Engineer: The target is a CARD domain-containing protein from the Microgenomates group.

Target sequence: MTDKAKAKAIVTLENLRLVESEIFRVASRHGVKSVDELDNLITKGKLSEDKVGEDLFRLDHLISEKDRLEKELKKLSVKKSYAWKSLQDLL

Starting binder: SLSPEEELAEFLKLFDKVLDTMDALIDKIFEDAKAEILKLKAAGAPKAEAQAVHDANKARSDKLIEQFIDILIKYRGDTEKLEKAYNELVAQQ

Predicted complex (target, then binder):
């Protein structure tokens, strides 16, 4: 793995930690630990969507960013495919 | 006693070590497979035999990468758990 690829992986993980910390902070404002718990409270009528709407939208964006960052980390498993493809061509 | 910044730095040191170990192990699997394939070709072995070496070692490499990446994602931000999972994974190799 190149030094640039390692640096990108480290930055991606650091961003993932920051996004997860922000998810926790926003969810904690409403006494929940996840967006699913927040949605459940809204669905049950225990919290008004008007009172949490911006935070629900923010949580949705943060979860999407978390998923994107996790996918970026999993791309590390794909990079070795070029070496194996070259070896396949040698056969 | 560690600040949040110091805890992150400690985790990132381990993260880098895990990636370095993964890279070294995967490079060894690849180089060993390549050497075997070249030896088979030089000996005039059937193409199917070289193909089997390629396929088996690629599968082993892909599985190992997946295992290392999975523990990095699963234990992100948890140095103690990542280190334990890393040590167990390395011991299996």
């Amino acid at each position: 793995m190149t030094d640039k690829a390692k640096a990108k992986a480290i930055v991606t993980l650091e961003n993932l930690r920051l996004v997860e910390s922000e998810i926790f902070r926003v969810a904690s404002r409403h006494g929940v630990k996840s967006v699913d718990e927040l949605d459940n409270l809204i669905t049950k009528g225990k919290l008004s969507e008007d009172k949490v709407g911006e935070d629900l939208f923010r949580l949705d964006h943060l979860i999407s960013e978390k998923d994107r960052l996790e996918k970026e980390l999993k791309k590390l498993s794909v990079k070795k495919s070029y070496a194996w493809k070259s070896l396949q061509d040698l056969l | 006693s560690l600040s949040p910044e110091e805890e992150l730095a400690e985790f990132l040191k381990l993260f880098d070590k895990v990636l370095d170990t993964m890279d070294a192990l995967i490079d060894k699997i690849f180089e060993d497979a390549k050497a075997e394939i070249l030896k088979l070709k030089a000996a005039g072995a059937p193409k199917a035999e070289a193909q089997a070496v390629h396929d088996a070692n690629k599968a082993r490499s892909d599985k190992l990468i997946e295992q290392f990446i999975d523990i990095l994602i699963k234990y992100r931000g948890d140095t103690e758990k990542l280190e334990k999972a890393y040590n167990e994974l390395v011991a299996q190799q």

Analyst: All structures and changes in binding here are computed predictions, unconfirmed by measurement.

Engineer: The first step is R76L. The binder's loop residue R76 rests against target L13, L16 and E20 and forms salt bridges with E20 and E70, close to the like-charged K66. Would swapping the starting design for this variant improve our hit?

Analyst: No, it's predicted to be a lateral change, so the start remains the incumbent. Leucine contacts target L13, L16 and R17. Nonpolar packing and relief from K66 may offset the lost salt bridges.

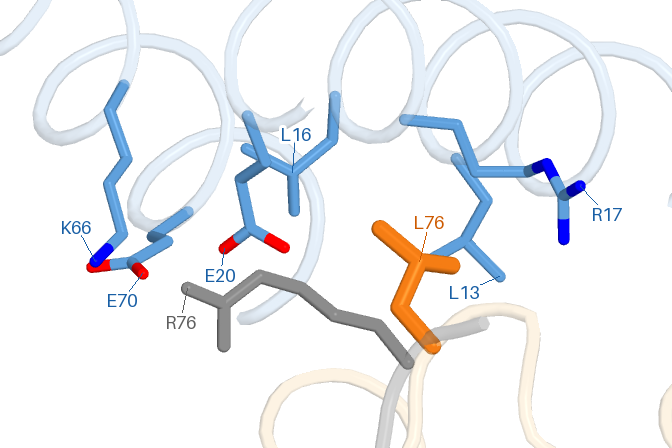
R76L, with the old side chain in gray, the new one in orange, and target L13, L16, R17, E20, K66 and E70 in blue. Dashes in these pictures mark polar contacts in a single prediction; the text counts only contacts that most of the models share.

Engineer: D23H/R76M changes that arginine along with D23 in helix 1, which touches target M1 and hydrogen-bonds to its backbone. What's the verdict?

Analyst: Unfavourable, with weaker predicted binding, so neither is kept. The variant can't be placed reliably on the target, which leaves no contacts to explain the loss or show which substitution is responsible.

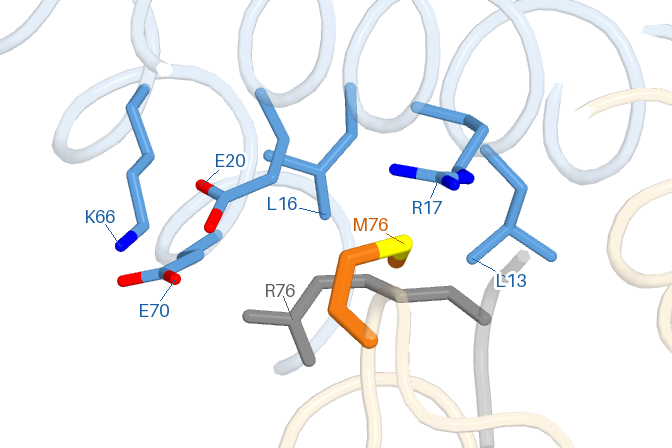
R76M, shown with target L13, L16, R17, E20, K66 and E70.

Engineer: Binder L12, in helix 1, leans on target I10. Does L12V cost us anything in binding?

Analyst: No, it gains binding in the prediction and becomes the incumbent. Valine keeps target I10 and adds E14. Binder F11 moves from target L13 to R17, binder F15 trades target A9 for R17, and binder L72 picks up target L13. The shorter side chain may let the helices settle differently against this surface.

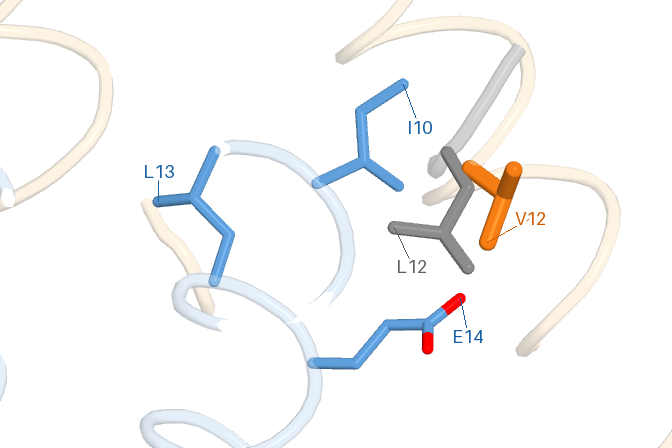
L12V beside target I10, L13 and E14.

Engineer: In helix 2, binder I65 contacts target S77. What's your best estimate: does I65H strengthen, weaken or preserve binding?

Analyst: Preserves it, by this estimate, and the incumbent stays. Histidine only grazes target L76, and binder I69 loses its contact with that residue. The packing at position 65 probably contributes little.

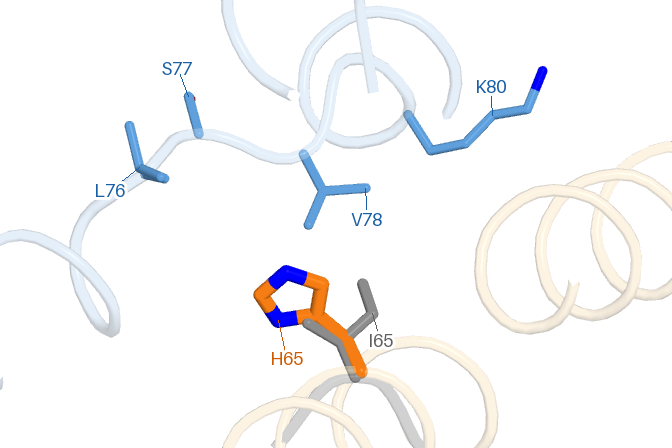
I65H with target L76, S77, V78 and K80.

Engineer: Next is D16S/R76P. Binder D16, in helix 1, forms a salt bridge with target K6. Binder R76 now lies against target L16 and R17, has a backbone hydrogen bond to R17, and still pairs with E20 and E70 near K66. Would this make the binder better?

Analyst: Probably, yes, and by a large predicted margin, so both join the incumbent. Serine hydrogen-bonds to target K6, while proline sits against target L16, R17 and E20. Binder V12, F15 and L19 lose contact with target E14, R17 and K6, respectively. Proline may stiffen the loop while removing the repulsion from target K66, but the two substitutions can't be credited separately. The gain comes despite lost salt bridges, which often contribute little when exposed to water.

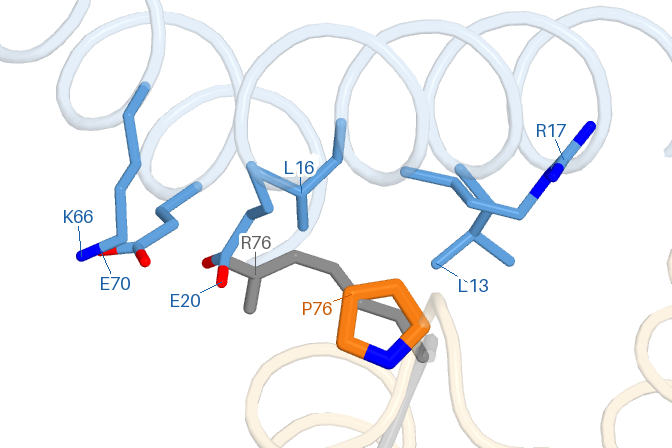
R76P among target L13, L16, R17, E20, K66 and E70.

Engineer: L72F/P76L replaces that proline and binder L72, which meets target L13 from helix 2. Would swapping the incumbent for this variant improve our hit?

Analyst: No, it's a predicted setback, and the pair is dropped. Phenylalanine contacts target L73 instead of L13, while the new leucine touches target L13, L16, R17 and E20. Helix 1 contacts shift too, with binder L8 moving from target E14 to R17. The ring may fit poorly, or the loop may miss proline's rigidity.

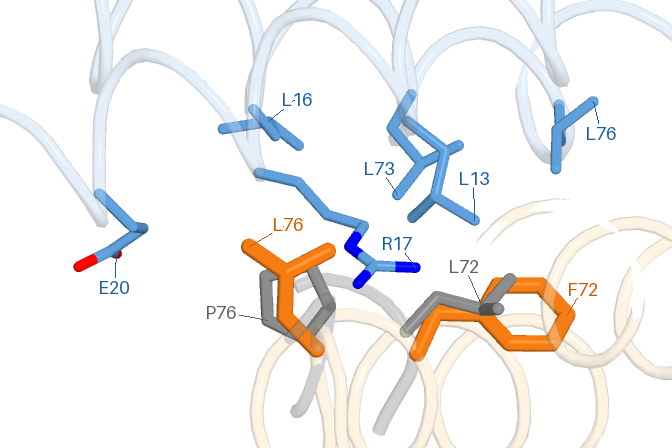
L72F/P76L with target L13, L16, R17, E20, L73 and L76.

Engineer: In helix 2, binder A50 hardly reaches target L91, and binder I65 now contacts target S77 and K80. What's the verdict on A50W/I65K?

Analyst: Neutral. Predicted binding is about the same, so the incumbent stands. Tryptophan packs against target L91, while lysine only brushes target S77 and V78. Binder I37 and K47 lose target L87 and L91, respectively, and binder K41 loses its hydrogen bond to the backbone of target L90. The new packing may merely replace what is lost.

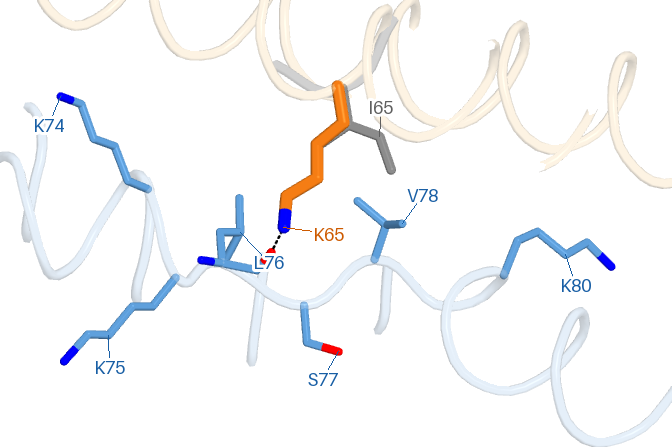
I65K alongside target K74 through V78 and K80.

Engineer: The binder's loop residue G77 makes only glancing contact with target R17. Does G77D cost us anything?

Analyst: No cost; modelled binding holds, though the substitution isn't carried forward. Aspartate skims target R17 and E20 without forming a salt bridge, so it is probably too peripheral to matter much.

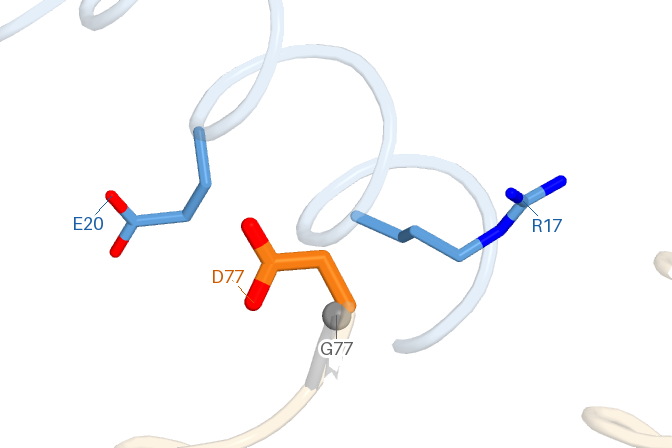
G77D near target R17 and E20.

Engineer: Binder V12 rests on target I10, and binder S16 hydrogen-bonds to target K6. Could you estimate whether V12E/S16Y strengthens, weakens or preserves binding?

Analyst: Preserves it, by this estimate, and the incumbent is unchanged. Glutamate still touches target I10 but brings negative charge near E14. Tyrosine exchanges the hydrogen bond for packing against target K6 and I10, and binder D23 gains a salt bridge to K6. These gains and penalties may cancel.

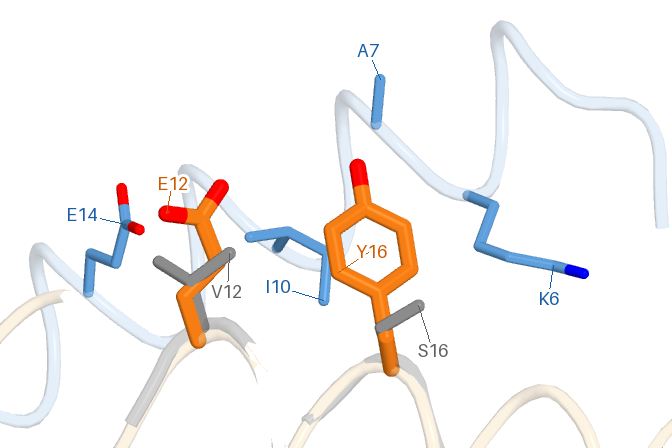
V12E/S16Y facing target K6, A7, I10 and E14.

Engineer: In helix 2, binder H54 hydrogen-bonds to the backbone of target W84 and nestles among W84, L87, Q88 and L91. Binder N57 also contacts W84. Would H54T/N57V make the binder better?

Analyst: Probably not; it looks worse in the prediction and is set aside. Threonine retains only the packing against target W84, and valine scarcely reaches W84 or L87. Binder I26 and D27 also lose target K80, and binder I29 loses W84. The short, branched replacements probably can't reproduce the fit around this target helix. Histidine's loss is a plausible cause, but it isn't isolated.

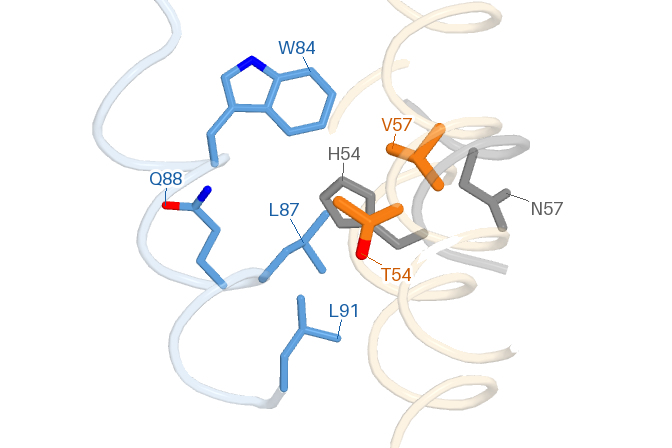
H54T/N57V with target W84, L87, Q88 and L91.

Engineer: On the same binder helix, D55 just brushes target Q88, and K58 lies against target W84. Would swapping the incumbent for D55H/K58Q improve our hit?

Analyst: No, the computed change is lateral, so we keep the incumbent. Histidine finds no lasting contact, and glutamine still lies against target W84. Binder Q51 loses its hydrogen bond to target Q88, while binder H54 gains one to that residue's backbone. Position 58 seems able to do its packing without a positive charge.

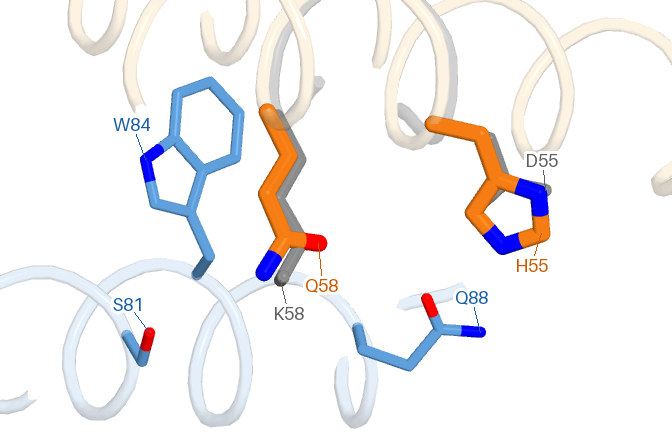
D55H/K58Q with target S81, W84 and Q88.

Engineer: In helix 1, binder F11 contacts target R17, and binder I26 contacts target K80. What's the verdict on F11R/I26A?

Analyst: Favourable: predicted binding improves, and this becomes the incumbent. Arginine forms a salt bridge with target E14 and still lies along R17, despite their like charges. Alanine has little contact with target K80. Binder F15 gains target I10, while binder P76 loses target E20. The new charge pair could explain the gain, but alanine also favours helix formation, and neither substitution appears alone.

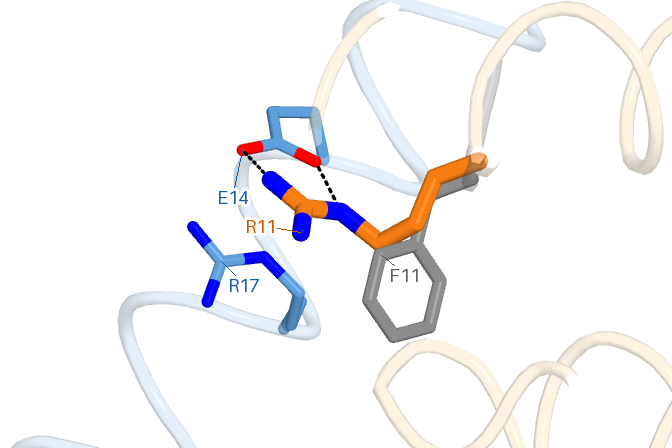
F11R beside target E14 and R17.

Engineer: Binder I73, in helix 2, touches target L16, E70, L73 and K74. Does I73V cost us any binding?

Analyst: No cost is predicted, and no gain, so isoleucine stays. Valine, one carbon smaller, keeps target L16 and E70 but gives up target L73 and K74. That extra reach appears dispensable.

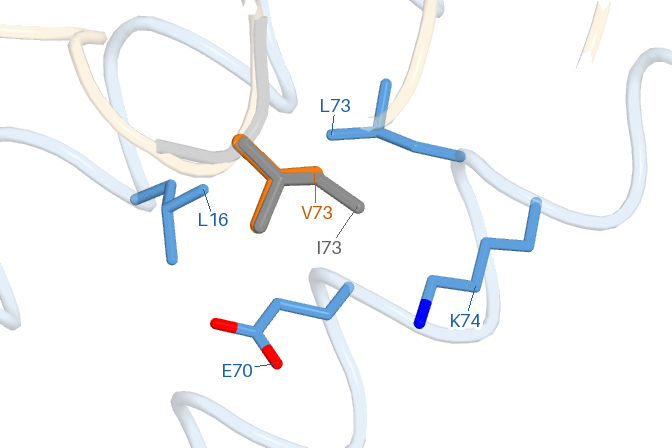
I73V among target L16, E70, L73 and K74.

Engineer: Binder D23 retains its contacts with target M1 and now forms a salt bridge with K80. Binder S61, in helix 2, touches target W84. By your best estimate, does D23W/S61W strengthen, weaken or preserve binding?

Analyst: It's expected to preserve it, and neither is adopted. Binder W23 covers target M1, S77 and K80, and binder W61 covers target S77, K80, S81 and W84. The broader packing may only repay the loss of aspartate's hydrogen bond and salt bridge, plus some packing by binder I65 and I69.

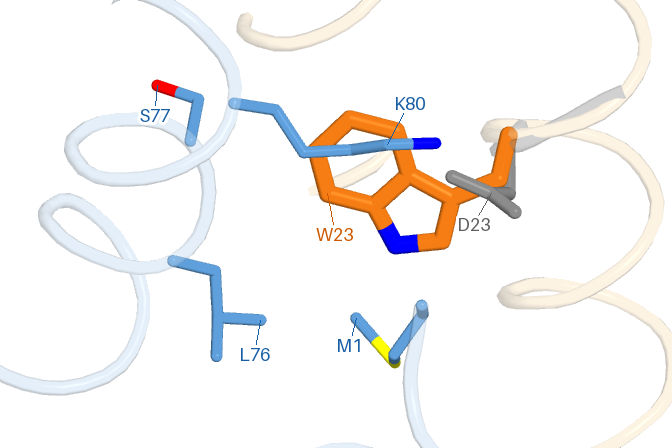
D23W with target M1, L76, S77 and K80.

Engineer: Binder I69, in helix 2, sits against target L73, K74 and L76. Would I69L make the binder better?

Analyst: Probably not; predicted binding looks unchanged, and the incumbent remains. Leucine keeps only target L76, while binder L19 gains contact with target M1. This site seems to tolerate either shape of nonpolar side chain.

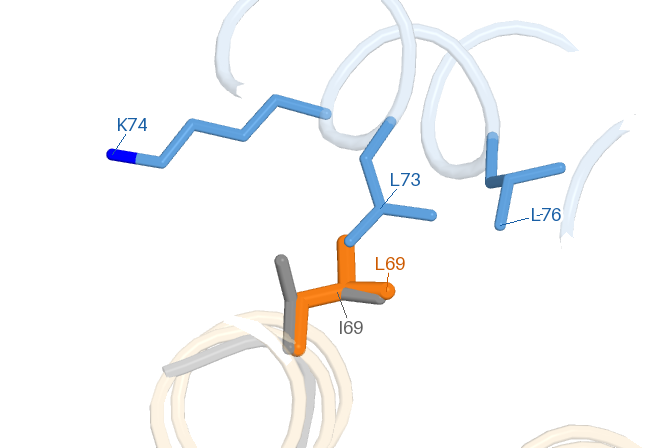
I69L beside target L73, K74 and L76.

Engineer: Binder Q51, in helix 2, hydrogen-bonds to target Q88 and touches L91. Binder P76 rests on target L16 and R17. Would swapping the incumbent for Q51M/P76W improve our hit?

Analyst: No, the prediction is a setback, so the pair is dropped. Methionine contacts target Q88 and L91 without the hydrogen bond. Tryptophan keeps target L16 and R17 and adds E20, while binder I37 loses target L91. Either the missing hydrogen bond or a looser loop could be responsible.

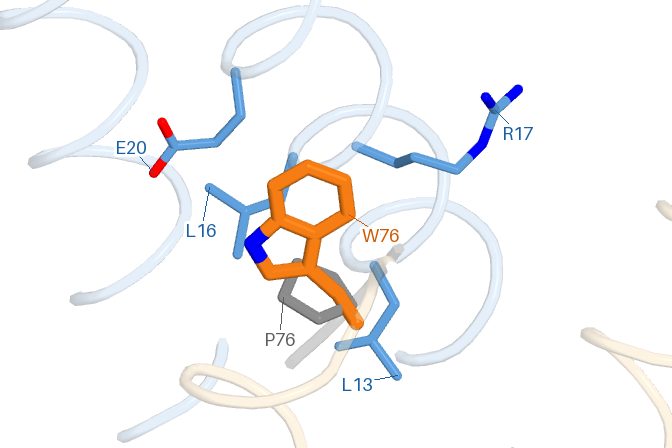
P76W with target L13, L16, R17 and E20.

Engineer: Which design comes out best overall?

Analyst: The one carrying F11R/L12V/D16S/I26A/R76P, which is predicted to bind far better than the start, with a confidently modelled interface.

Its sequence: SLSPEEELAERVKLFSKVLDTMDALADKIFEDAKAEILKLKAAGAPKAEAQAVHDANKARSDKLIEQFIDILIKYPGDTEKLEKAYNELVAQQ

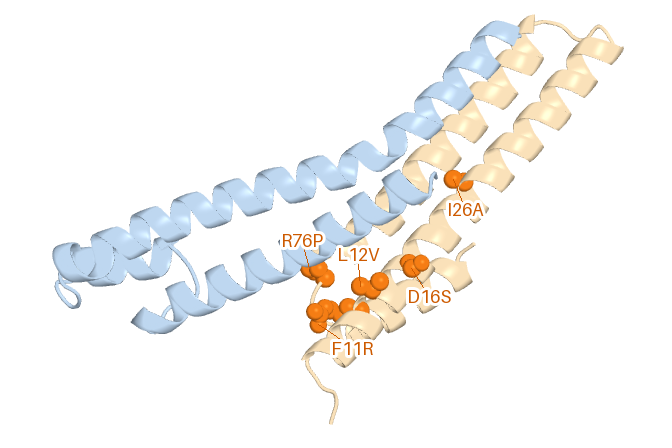
The whole final complex, with the target in pale blue, the binder in pale orange and the side chains that differ from the start as orange spheres.

Engineer: What does this target want from a binder?

Analyst: Along the target helix from K6 to R17, the predictions favour a compact valine at binder position 12, against target I10, the only gain traced to a single substitution. They also favour binder R11 pairing with target E14, binder S16 hydrogen-bonding to target K6, and binder P76 against target L16 and R17. Those three, like the small A26, are supported only as members of pairs.

Around target W84, L87, Q88 and L91, the predictions favour keeping binder H54, N57 and Q51, which together combine packing with hydrogen bonds. Binder F30 and I37 add nonpolar contact there, and binder D20 and D27 pair with target K6 and K80, though none of those four is varied.

The changes to avoid, by these predictions, are short, branched residues at 54 and 57 together, D23H with R76M, and the pairs that replace P76 with a larger nonpolar residue. Binder positions 55, 58, 65, 69, 73 and 77 tolerate the substitutions tried, and variants with tryptophan at 23, 50 or 61 add local contact without improving predicted binding.